The starting design is an 84-residue helical minibinder that lays its third and fourth helices against a mostly helical patch of a DUF2383 domain-containing protein from Gallaecimonas.

Target sequence, possibly a single domain of the protein: MRFKTVRDLIDHLAEAHLALSKLYQRLANHIDAERTRMMLHYLVDHEKGLSGQYSDYLKAHHSALDAWFDKAQDSDFIKKLTYVDLPGGASQQDVLALALKLDNQLLEEIEALVPLCPGQESRQVLEGTLKLAREAQHQFVHQTMRMQDL

Starting binder: MTRYEIKQMLKKMSLEELKEEVEKNYSKMDKETGNELLYFLNKLLKVEEEAKKSGNNESAKLFITQLRKVVINMLIDELVEIQQ

The predicted pose of the binder on its target:
């Protein structure tokens, strides 16, 4: 997906987190251990909720959303999810490591675009988006680590 | 220090050095955030030790690499706040 505007990025984030939800459901369908499946089911719900948060943000009409980045960027993140898999014997730690890897990739996509913002208003929107993404990441890391310790 | 300079400093640290950095600044941090950082770092150190004993574990390496990024981002935010 090519990002020309801040709106394009936020639309991508909504789509990417929905795709992550679908990925975690697909993985859960063939995981052997119940505790590992339960962690994946939590991630399904977490990602679906986060996708909805980004979709709600798109509904706001804000001129900064239509600001053009200084340079268009491309992402193949969603296409690459079709190649992501875990063996049936995967552990909770394997799931958490994968979820962190994928989420950090999306965070890095946002971070790369901050210096490309054409003005202060669009940069503030993108920095707010990054803050939302980091808070959501902290939430799922905290919850999944607590599940692992039980 | 700038945000960039703090990031470069933290990226050079071992997990034990990162833990020491959190401990050194703990009284100036948000208490909940400082506790969470120590929880993450203690988990990271445990996984690192277990991986060394059992040989090279790719899953453990991935977990350490990715959670370390979370710790560094959280610690940058706290250190910037402390400087102000």
């Amino acid at each position: 997906m090519r990002f020309k505007t801040v709106r394009d990025l936020i639309d991508h984030l909504a789509e990417a987190h929905l795709a992550l939800s679908k990925l975690y459901q697909r993985l859960a369908n063939h995981i052997d251990a119940e505790r590992t499946r339960m962690m994946l089911h939590y991630l399904v719900d977490h990602e679906k909720g986060l996708s909805g948060q980004y979709s709600d943000y798109l509904k706001a009409h804000h001129s900064a959303l239509d600001a053009w980045f200084d340079k268009a960027q491309d992402s193949d993140f969603i296409k690459k999810l079709t190649y992501v898999d875990l063996p049936g014997g995967a552990s909770q730690q394997d799931v958490l490591a994968l979820a962190l890897k994928l989420d950090n990739q999306l965070l890095e996509e946002i971070e790369a675009l901050v210096p490309l913002c054409p003005g202060q208003e669009s940069r503030q929107v993108l920095e707010g988006t990054l803050k939302l993404a980091r808070e959501a990441q902290h939430q799922f890391v905290h919850q999944t680590m607590r599940m692992q310790d039980l | 220090m700038t945000r960039y300079e703090i990031k470069q400093m933290l990226k050079k640290m071992s997990l034990e050095e990162l833990k020491e950095e959190v401990e050194k600044n703990y009284s100036k941090m948000d208490k909940e955030t400082g506790n969470e950082l120590l929880y993450f770092l203690n988990k990271l150190l445990k996984v690192e030790e277990e991986a060394k004993k059992s040989g090279n574990n790719e899953s453990a390496k991935l977990f350490i690499t990715q959670l370390r990024k979370v710790v560094i981002n959280m610690l940058i935010d706290e250190l910037v706040e402390i400087q102000q």

Helix 3 uses E36, Y39, F40 and K43 to cover the area around the target's H138, V141, H142 and M145. Helix 4 runs from S59, beside target D94, across target A97, L100 and N104, to M74 against target H138. Throughout, residues numbered 93 and above belong to the target, and lower numbers to the binder. All structures and binding outcomes here are computer predictions, not measurements. Each trial is compared with the baseline, the best design up to that point.

Trial 1 combines K43V, L62F and K69D, and is strongly disfavored by the calculation. V43 trades a hydrogen bond to Q148 for packing on L150, and F62 touches A97 and K101 as leucine did. On helix 4, Q66 loses its backbone hydrogen bond to N104. The clearest suspect is D69, which removes the salt bridge to E108 and puts an acid near an acid.

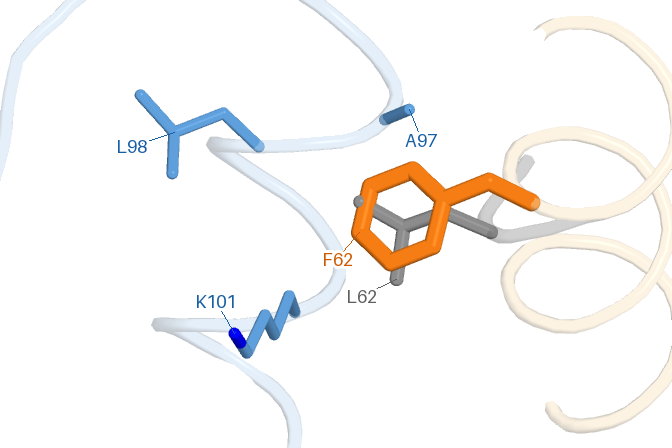
L62F near target A97, L98 and K101, with the old side chain gray, the new one orange and target residues blue. Only one of the repeated predictions is pictured each time, with dashes for its possible hydrogen bonds; the text goes by what most predictions agree on, which may be fewer bonds.

Trial 2 pairs F40L with K43V, both on helix 3, and is predicted to improve binding. L40 keeps V141 and M145 but lets go of H138, while V43 packs on L150 in place of M145 and Q148. Compact aliphatic side chains may fit this greasy patch better, even though E36 stops packing on H138 and Y39 loses its hydrogen bond to D149. Both mutations join the baseline.

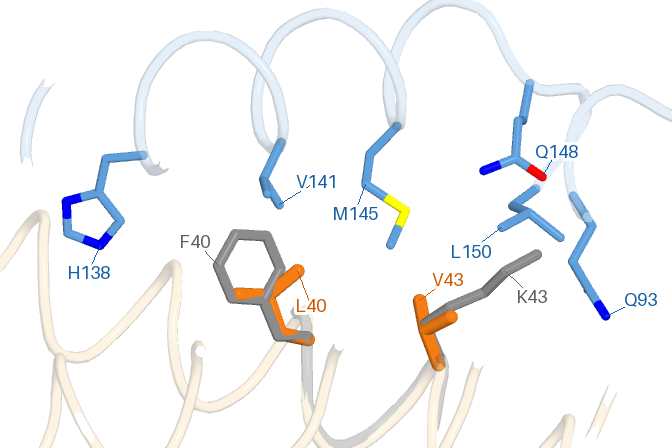
F40L and K43V with target H138, V141, M145, Q148 and L150.

Trial 3, with Y39E, E48R and M74H, is less likely to bind, by the model. The Y39 ring lay on M145, whereas glutamate finds no steady partner, and L40 slips off V141. Position 48 makes no steady contact either way, and H74 still packs on H138. Lost hydrophobic cover seems the likeliest cost, despite a new hydrogen bond from E36 to H138.

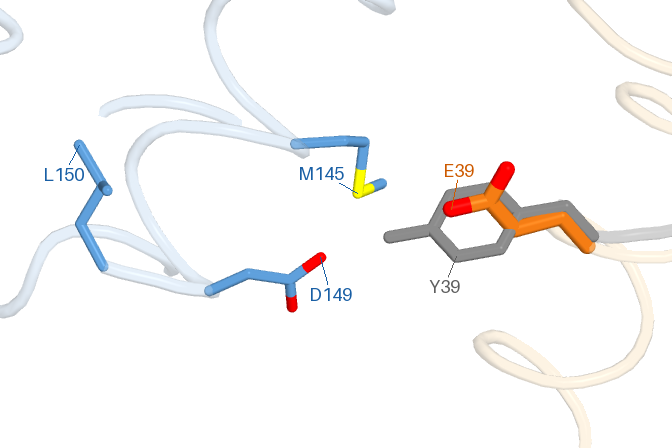
Y39E beside target M145, D149 and L150.

In trial 4, Y39L and F63Q are expected to hurt badly. F63 spanned Q93, L96, A97 and M145; glutamine hydrogen-bonds to Q93 but abandons the nonpolar residues. L39 leaves M145 and only grazes L150, and L40 again loses V141. The new polar bond seems a poor substitute for aromatic packing.

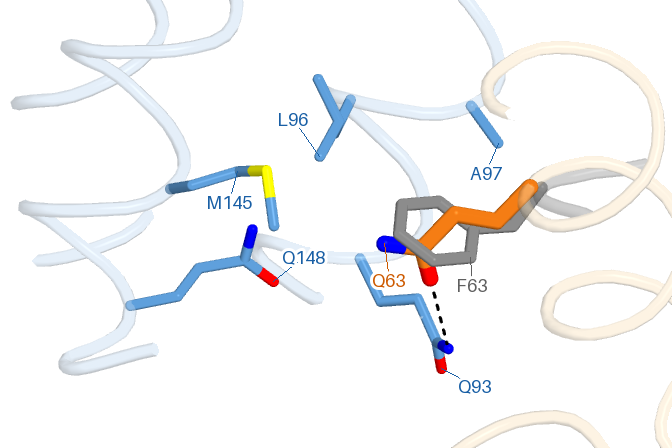
F63Q among target Q93, L96, A97 and M145.

Trial 5 introduces A60L, L62I and Q66F on helix 4, and is predicted to impair binding severely. The model cannot place this binder with confidence, so there are no new contacts to read. Phenylalanine cannot reproduce Q66's hydrogen bonding to N104, though crowding by L60 near Q93 or the branched shape of I62 could also matter.

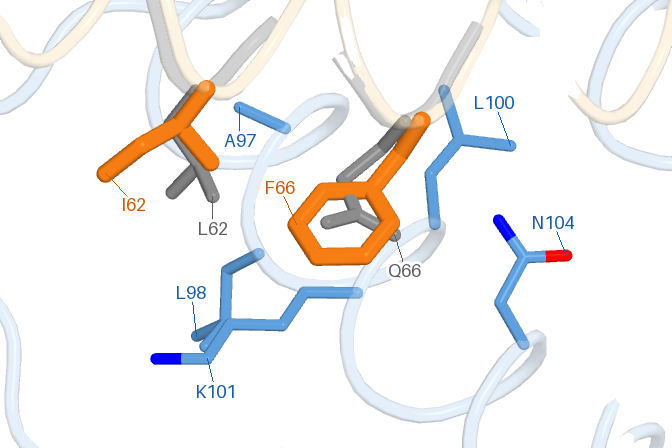
Q66F and L62I with target A97, L100, K101 and N104.

The calculation disfavors trial 6, Q66Y with N73D. Tyrosine keeps the packing on L100 and K101 but loses the hydrogen bonds to N104, and L62 and F63 both come off A97. Meanwhile, D73 turns a marginal contact into a negative charge close to E111. Either change could explain the drop.

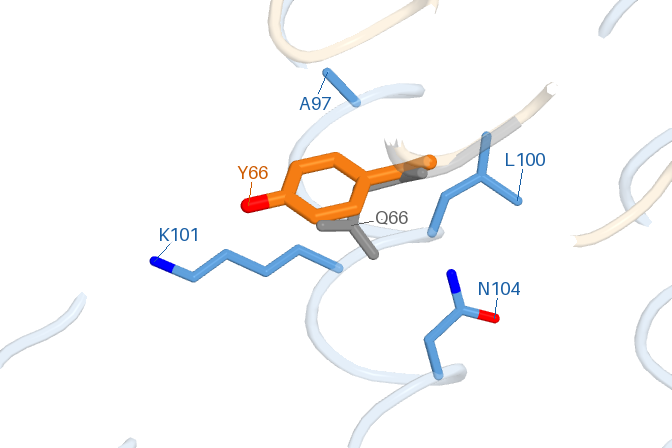
Q66Y facing target L100, K101 and N104.

With S59N, K69Y and V70I, trial 7 is much less likely to bind, by the model. N59 preserves the hydrogen bond to D94. Y69 exchanges the E108 salt bridge for a hydrogen bond to E111, and the larger I70 keeps Q137 but moves from V141 to N104, while L67 loses L100. The missing charge pair and the rearranged packing are both plausible costs.

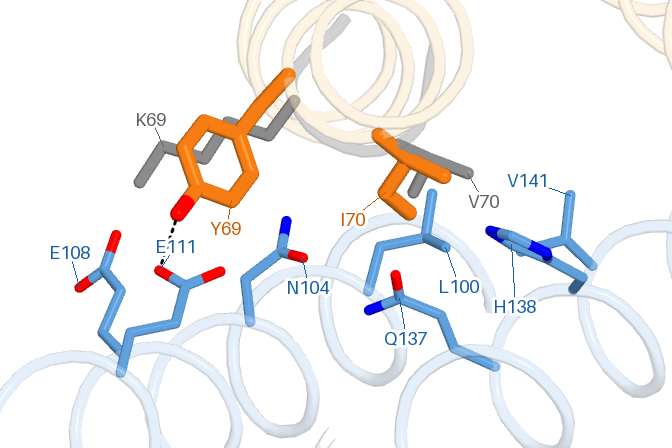
V70I and K69Y with target N104, E108, E111, Q137 and V141.

F63K and V70L, in trial 8, are heavily disfavored, and no reliable bound arrangement emerges. Lysine would bring a charge into the largely nonpolar spot the F63 ring occupied, and leucine would add bulk where valine fitted against Q137 and V141. Those explanations rest on chemistry alone.

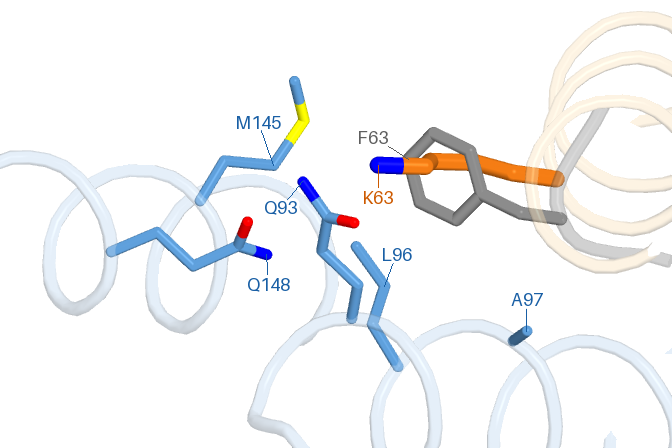
F63K near target Q93, L96, A97 and M145.

Trial 9 makes S59K, L62F and M74H, and predicted binding is sharply impaired. K59 converts the hydrogen bond with D94 into a salt bridge, F62 stays on A97 and K101, and H74 stays on H138. The contacts don't explain the loss, and an added salt bridge is evidently no guarantee of a better prediction.

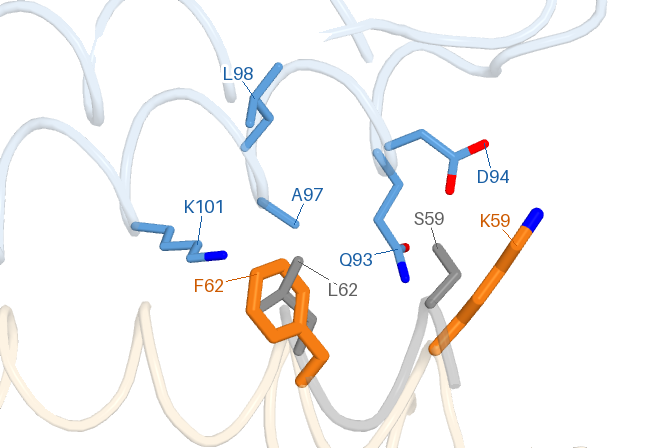
L62F and S59K with target D94, A97 and K101.

Trial 10 tests E36R, L40I and M74R, which together are expected to hurt a great deal. R36 packs on H142 without glutamate's hydrogen bond, I40 keeps M145 but loses V141, and R74 remains on H138. Isoleucine branches closer to the backbone than leucine, which may shorten its reach, and the arginines gain no salt bridge in compensation.

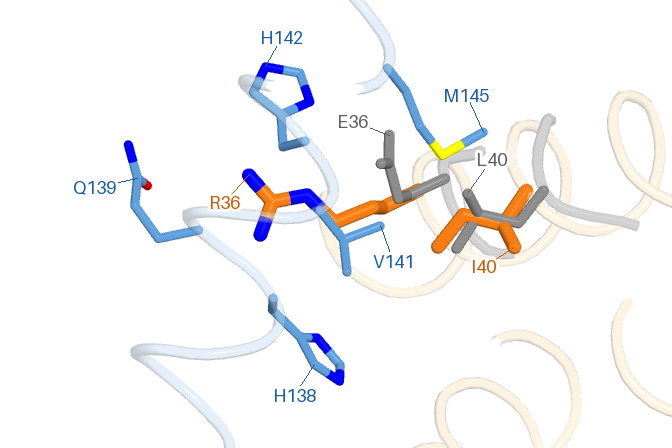
E36R and L40I with target V141, H142 and M145.

For trial 11, R3E, E36K and Q66W, the model makes binding far less likely and settles on no trustworthy placement. Reversing the charge of R3 on helix 1 ought to relieve repulsion from R134, so suspicion falls more on the others. K36 replaces the hydrogen-bond partner of H142, and W66 puts a very large ring where glutamine met N104.

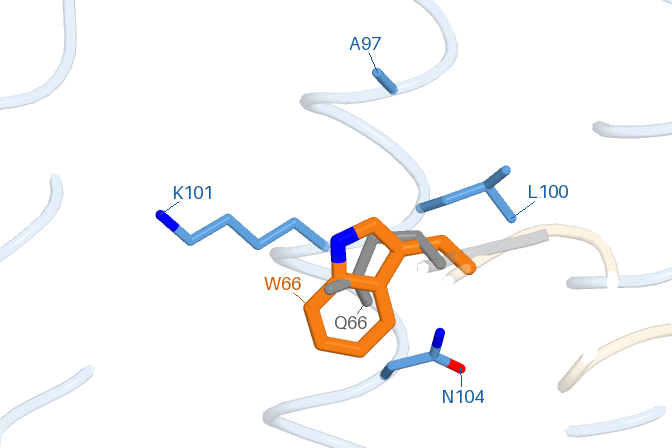
Q66W beside target L100, K101 and N104.

Trial 12 applies R3P, K7M and the reversion L40F, and is strongly disfavored. Neither helix 1 replacement touches the target steadily, so the clash of charges with R134 goes, but so does the baseline's salt bridge from K7 to E111. Proline may also disturb the helix. F40 contacts V141 and M145 just as leucine does, leaving its share of the loss unclear.

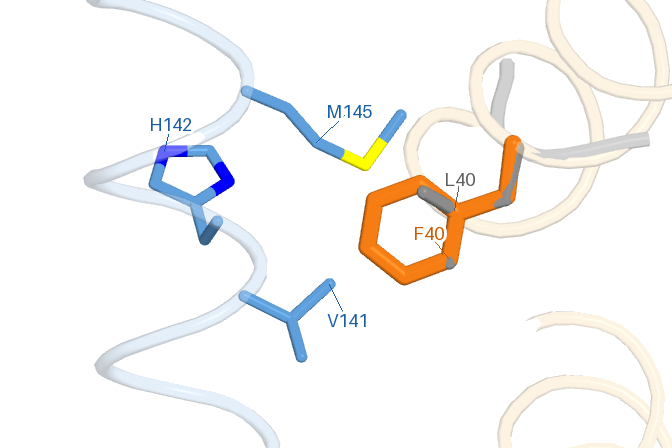
L40F against target V141, H142 and M145.

In trial 13, the helix 4 swaps L62I and L67I are predicted to impair binding greatly. I62 loses K101 and scarcely reaches A97, and I67 keeps L100 but shifts from M145 to L96. L40 also loses V141, and Q66 its backbone hydrogen bond to N104. Leucine and isoleucine are isomers, so this points to side-chain shape, or to isoleucine's weaker preference for helices.

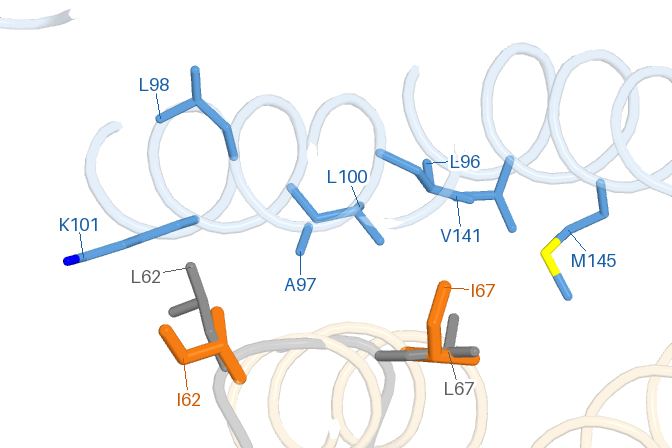
L67I and L62I with target L96, A97, L100, K101 and M145.

Trial 14 brings E32D, E36F and N73S, and is favored by the calculation. F36 gives up the hydrogen bond to H142 and instead packs across V141, H142 and M145, extending the hydrophobic face of helix 3. Where N73 only brushed E111 and R134, S73 packs on and hydrogen-bonds to H138. Position 32 has no steady contact before or after. The gain probably comes from F36, S73 or both, and all three mutations enter the baseline.

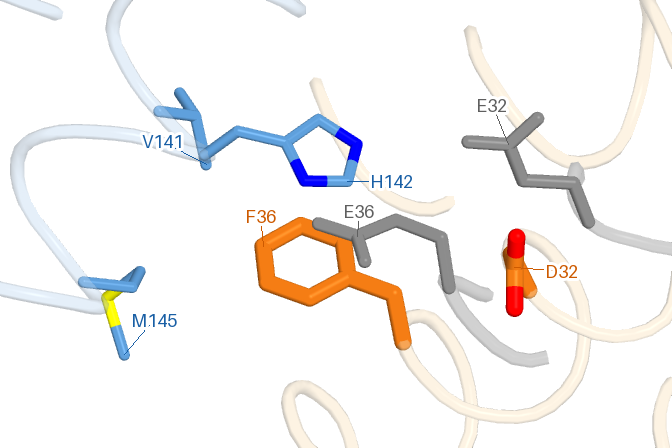
E36F and E32D, with target V141, H142 and M145.

Trial 15, made of R3F, F63Y and S73R, is expected to hurt. F3 makes no steady contact, and Y63 keeps the same partners as phenylalanine. R73 leaves H138 to hydrogen-bond with N104, pack on L107 and pair with E111, and D77 picks up a salt bridge to R134. However, K7 loses E111, F36 loses M145 and L40 loses V141, which may outweigh those gains.

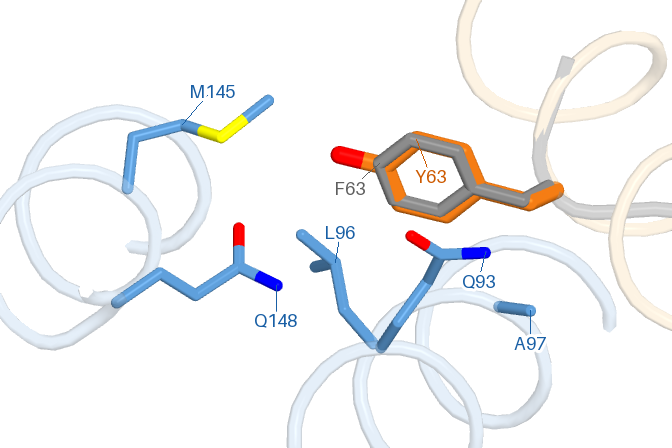
F63Y with target Q93, L96 and A97.

L62F plus S73R leaves trial 16 less likely to bind, by the model. F62 retains A97 and K101, while R73 makes the same move from H138 toward E111. Y39 and L67 gain contacts, but F36 and V43 come off M145 and L40 off V141. The repeat suggests that arginine here unsettles the packing of helix 3.

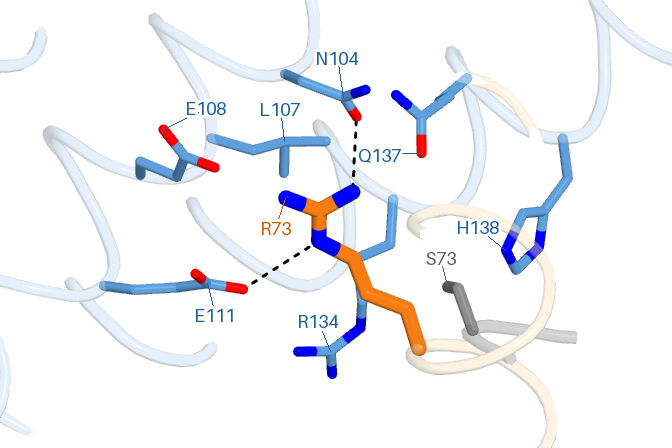
S73R among target N104, L107, E111 and H138.

Trial 17 combines L62F, F63Y and S73R, and is disfavored too. Both rings keep their predecessors' partners, R73 again turns to E111, and F36 and L40 again lose M145 and V141, respectively. S73R is the common thread in trials 15 to 17, though it never appears alone. The loss is also milder than in trials 1 and 9, hinting that L62F was not solely responsible there.

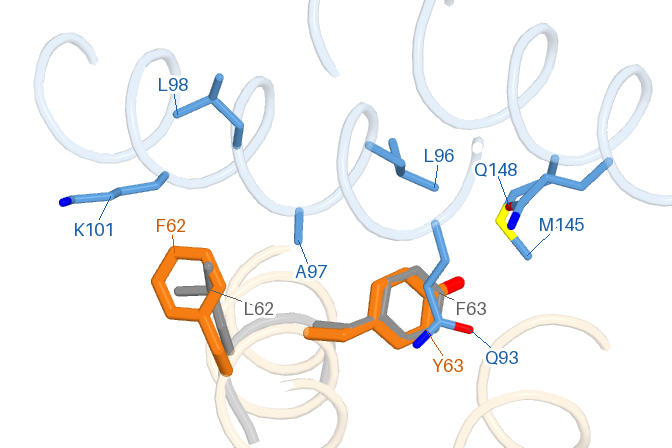
F63Y and L62F with target Q93, L96, A97 and K101.

In trial 18, L40M, Q66I and V70S are predicted to impair binding substantially. M40 holds V141 but not M145. I66 packs on A97 and L100, losing K101 and the N104 hydrogen bond, while L62 and F63 lose A97. The small, polar S70 hardly reaches L100 or V141, which valine covered along with Q137. The center of the interface seems to lose both its polar anchor and its close fit.

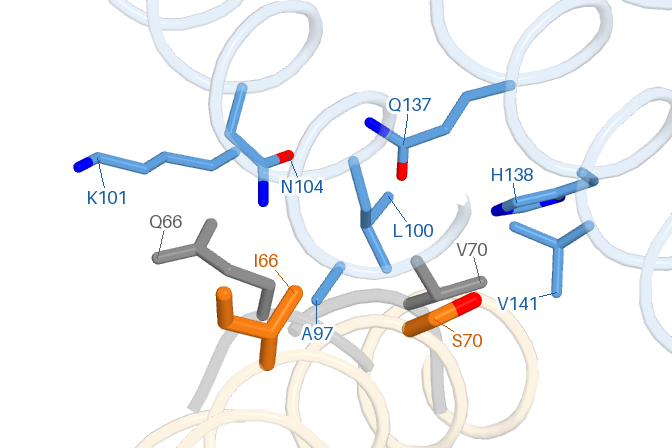
Q66I and V70S with target L100, K101, N104, Q137 and V141.

Trial 19 pairs K69D with M74H and is expected to hurt considerably. D69 forfeits the E108 salt bridge and only skims N104. H74 moves from H138 to pack on R134 and hydrogen-bond with Q137, while F36 slides from H142 and M145 to H138, and K7 loses E111. Every trial replacing K69 shows a large predicted loss, which implicates its charge pair, although other mutations always came along.

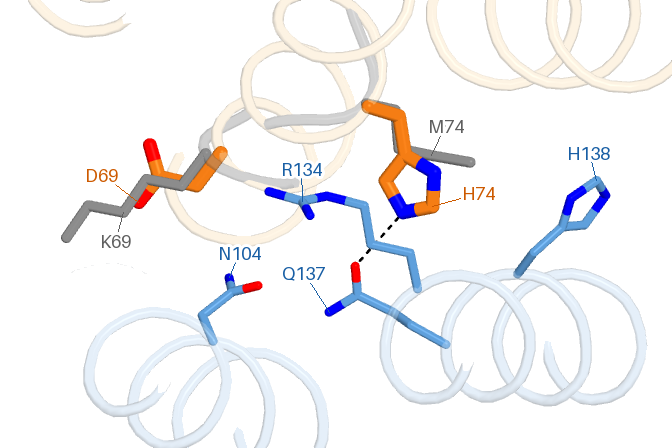
M74H and K69D near target N104, R134, Q137 and H138, with the old binder overlaid on the new pose.

The best design overall is that of trial 14, carrying E32D, E36F, F40L, K43V and N73S. By the model it is far more likely to bind than the start, and its interface is predicted with confidence.

Final binder: MTRYEIKQMLKKMSLEELKEEVEKNYSKMDKDTGNFLLYLLNVLLKVEEEAKKSGNNESAKLFITQLRKVVISMLIDELVEIQQ

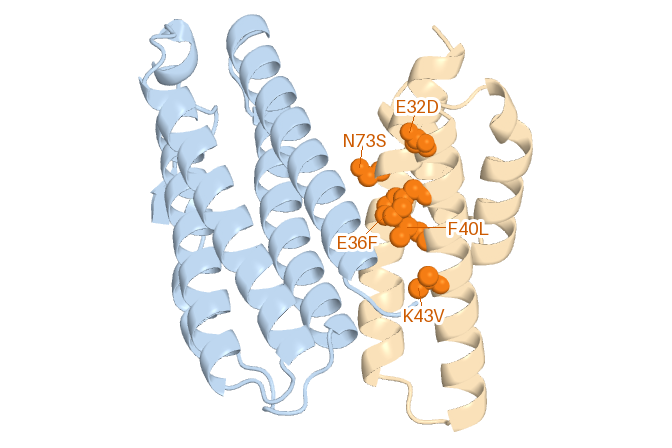
The whole final complex, target pale blue and binder pale orange, with side chains that differ from the start as orange spheres.

For this target, the predictions favor a well-fitted hydrophobic core with a few specific polar contacts. On helix 3, that means aromatic F36 and Y39 with aliphatic L40 and V43, together covering the target's V141, H142 and M145. On helix 4, it means leucines at 62 and 67, a phenylalanine at 63 and a compact valine at 70, facing target L96, A97, L100 and V141, with M74 on H138. The favored polar partners are Q66 for N104, K69 for E108 and small serines at 59 and 73 for D94 and H138, with K7 reaching E111 from helix 1.

The predictions argue against acids near target E108 and E111, polar or charged replacements for Y39, F63 or V70, hydrophobic or aromatic replacements for Q66, isoleucine in place of the interface leucines, and a long arginine at 73. Since mutations always came in groups, these preferences are inferences. The recurring lesson is that a new hydrogen bond or salt bridge is not predicted to pay off when packing around V141 and M145 is lost overall.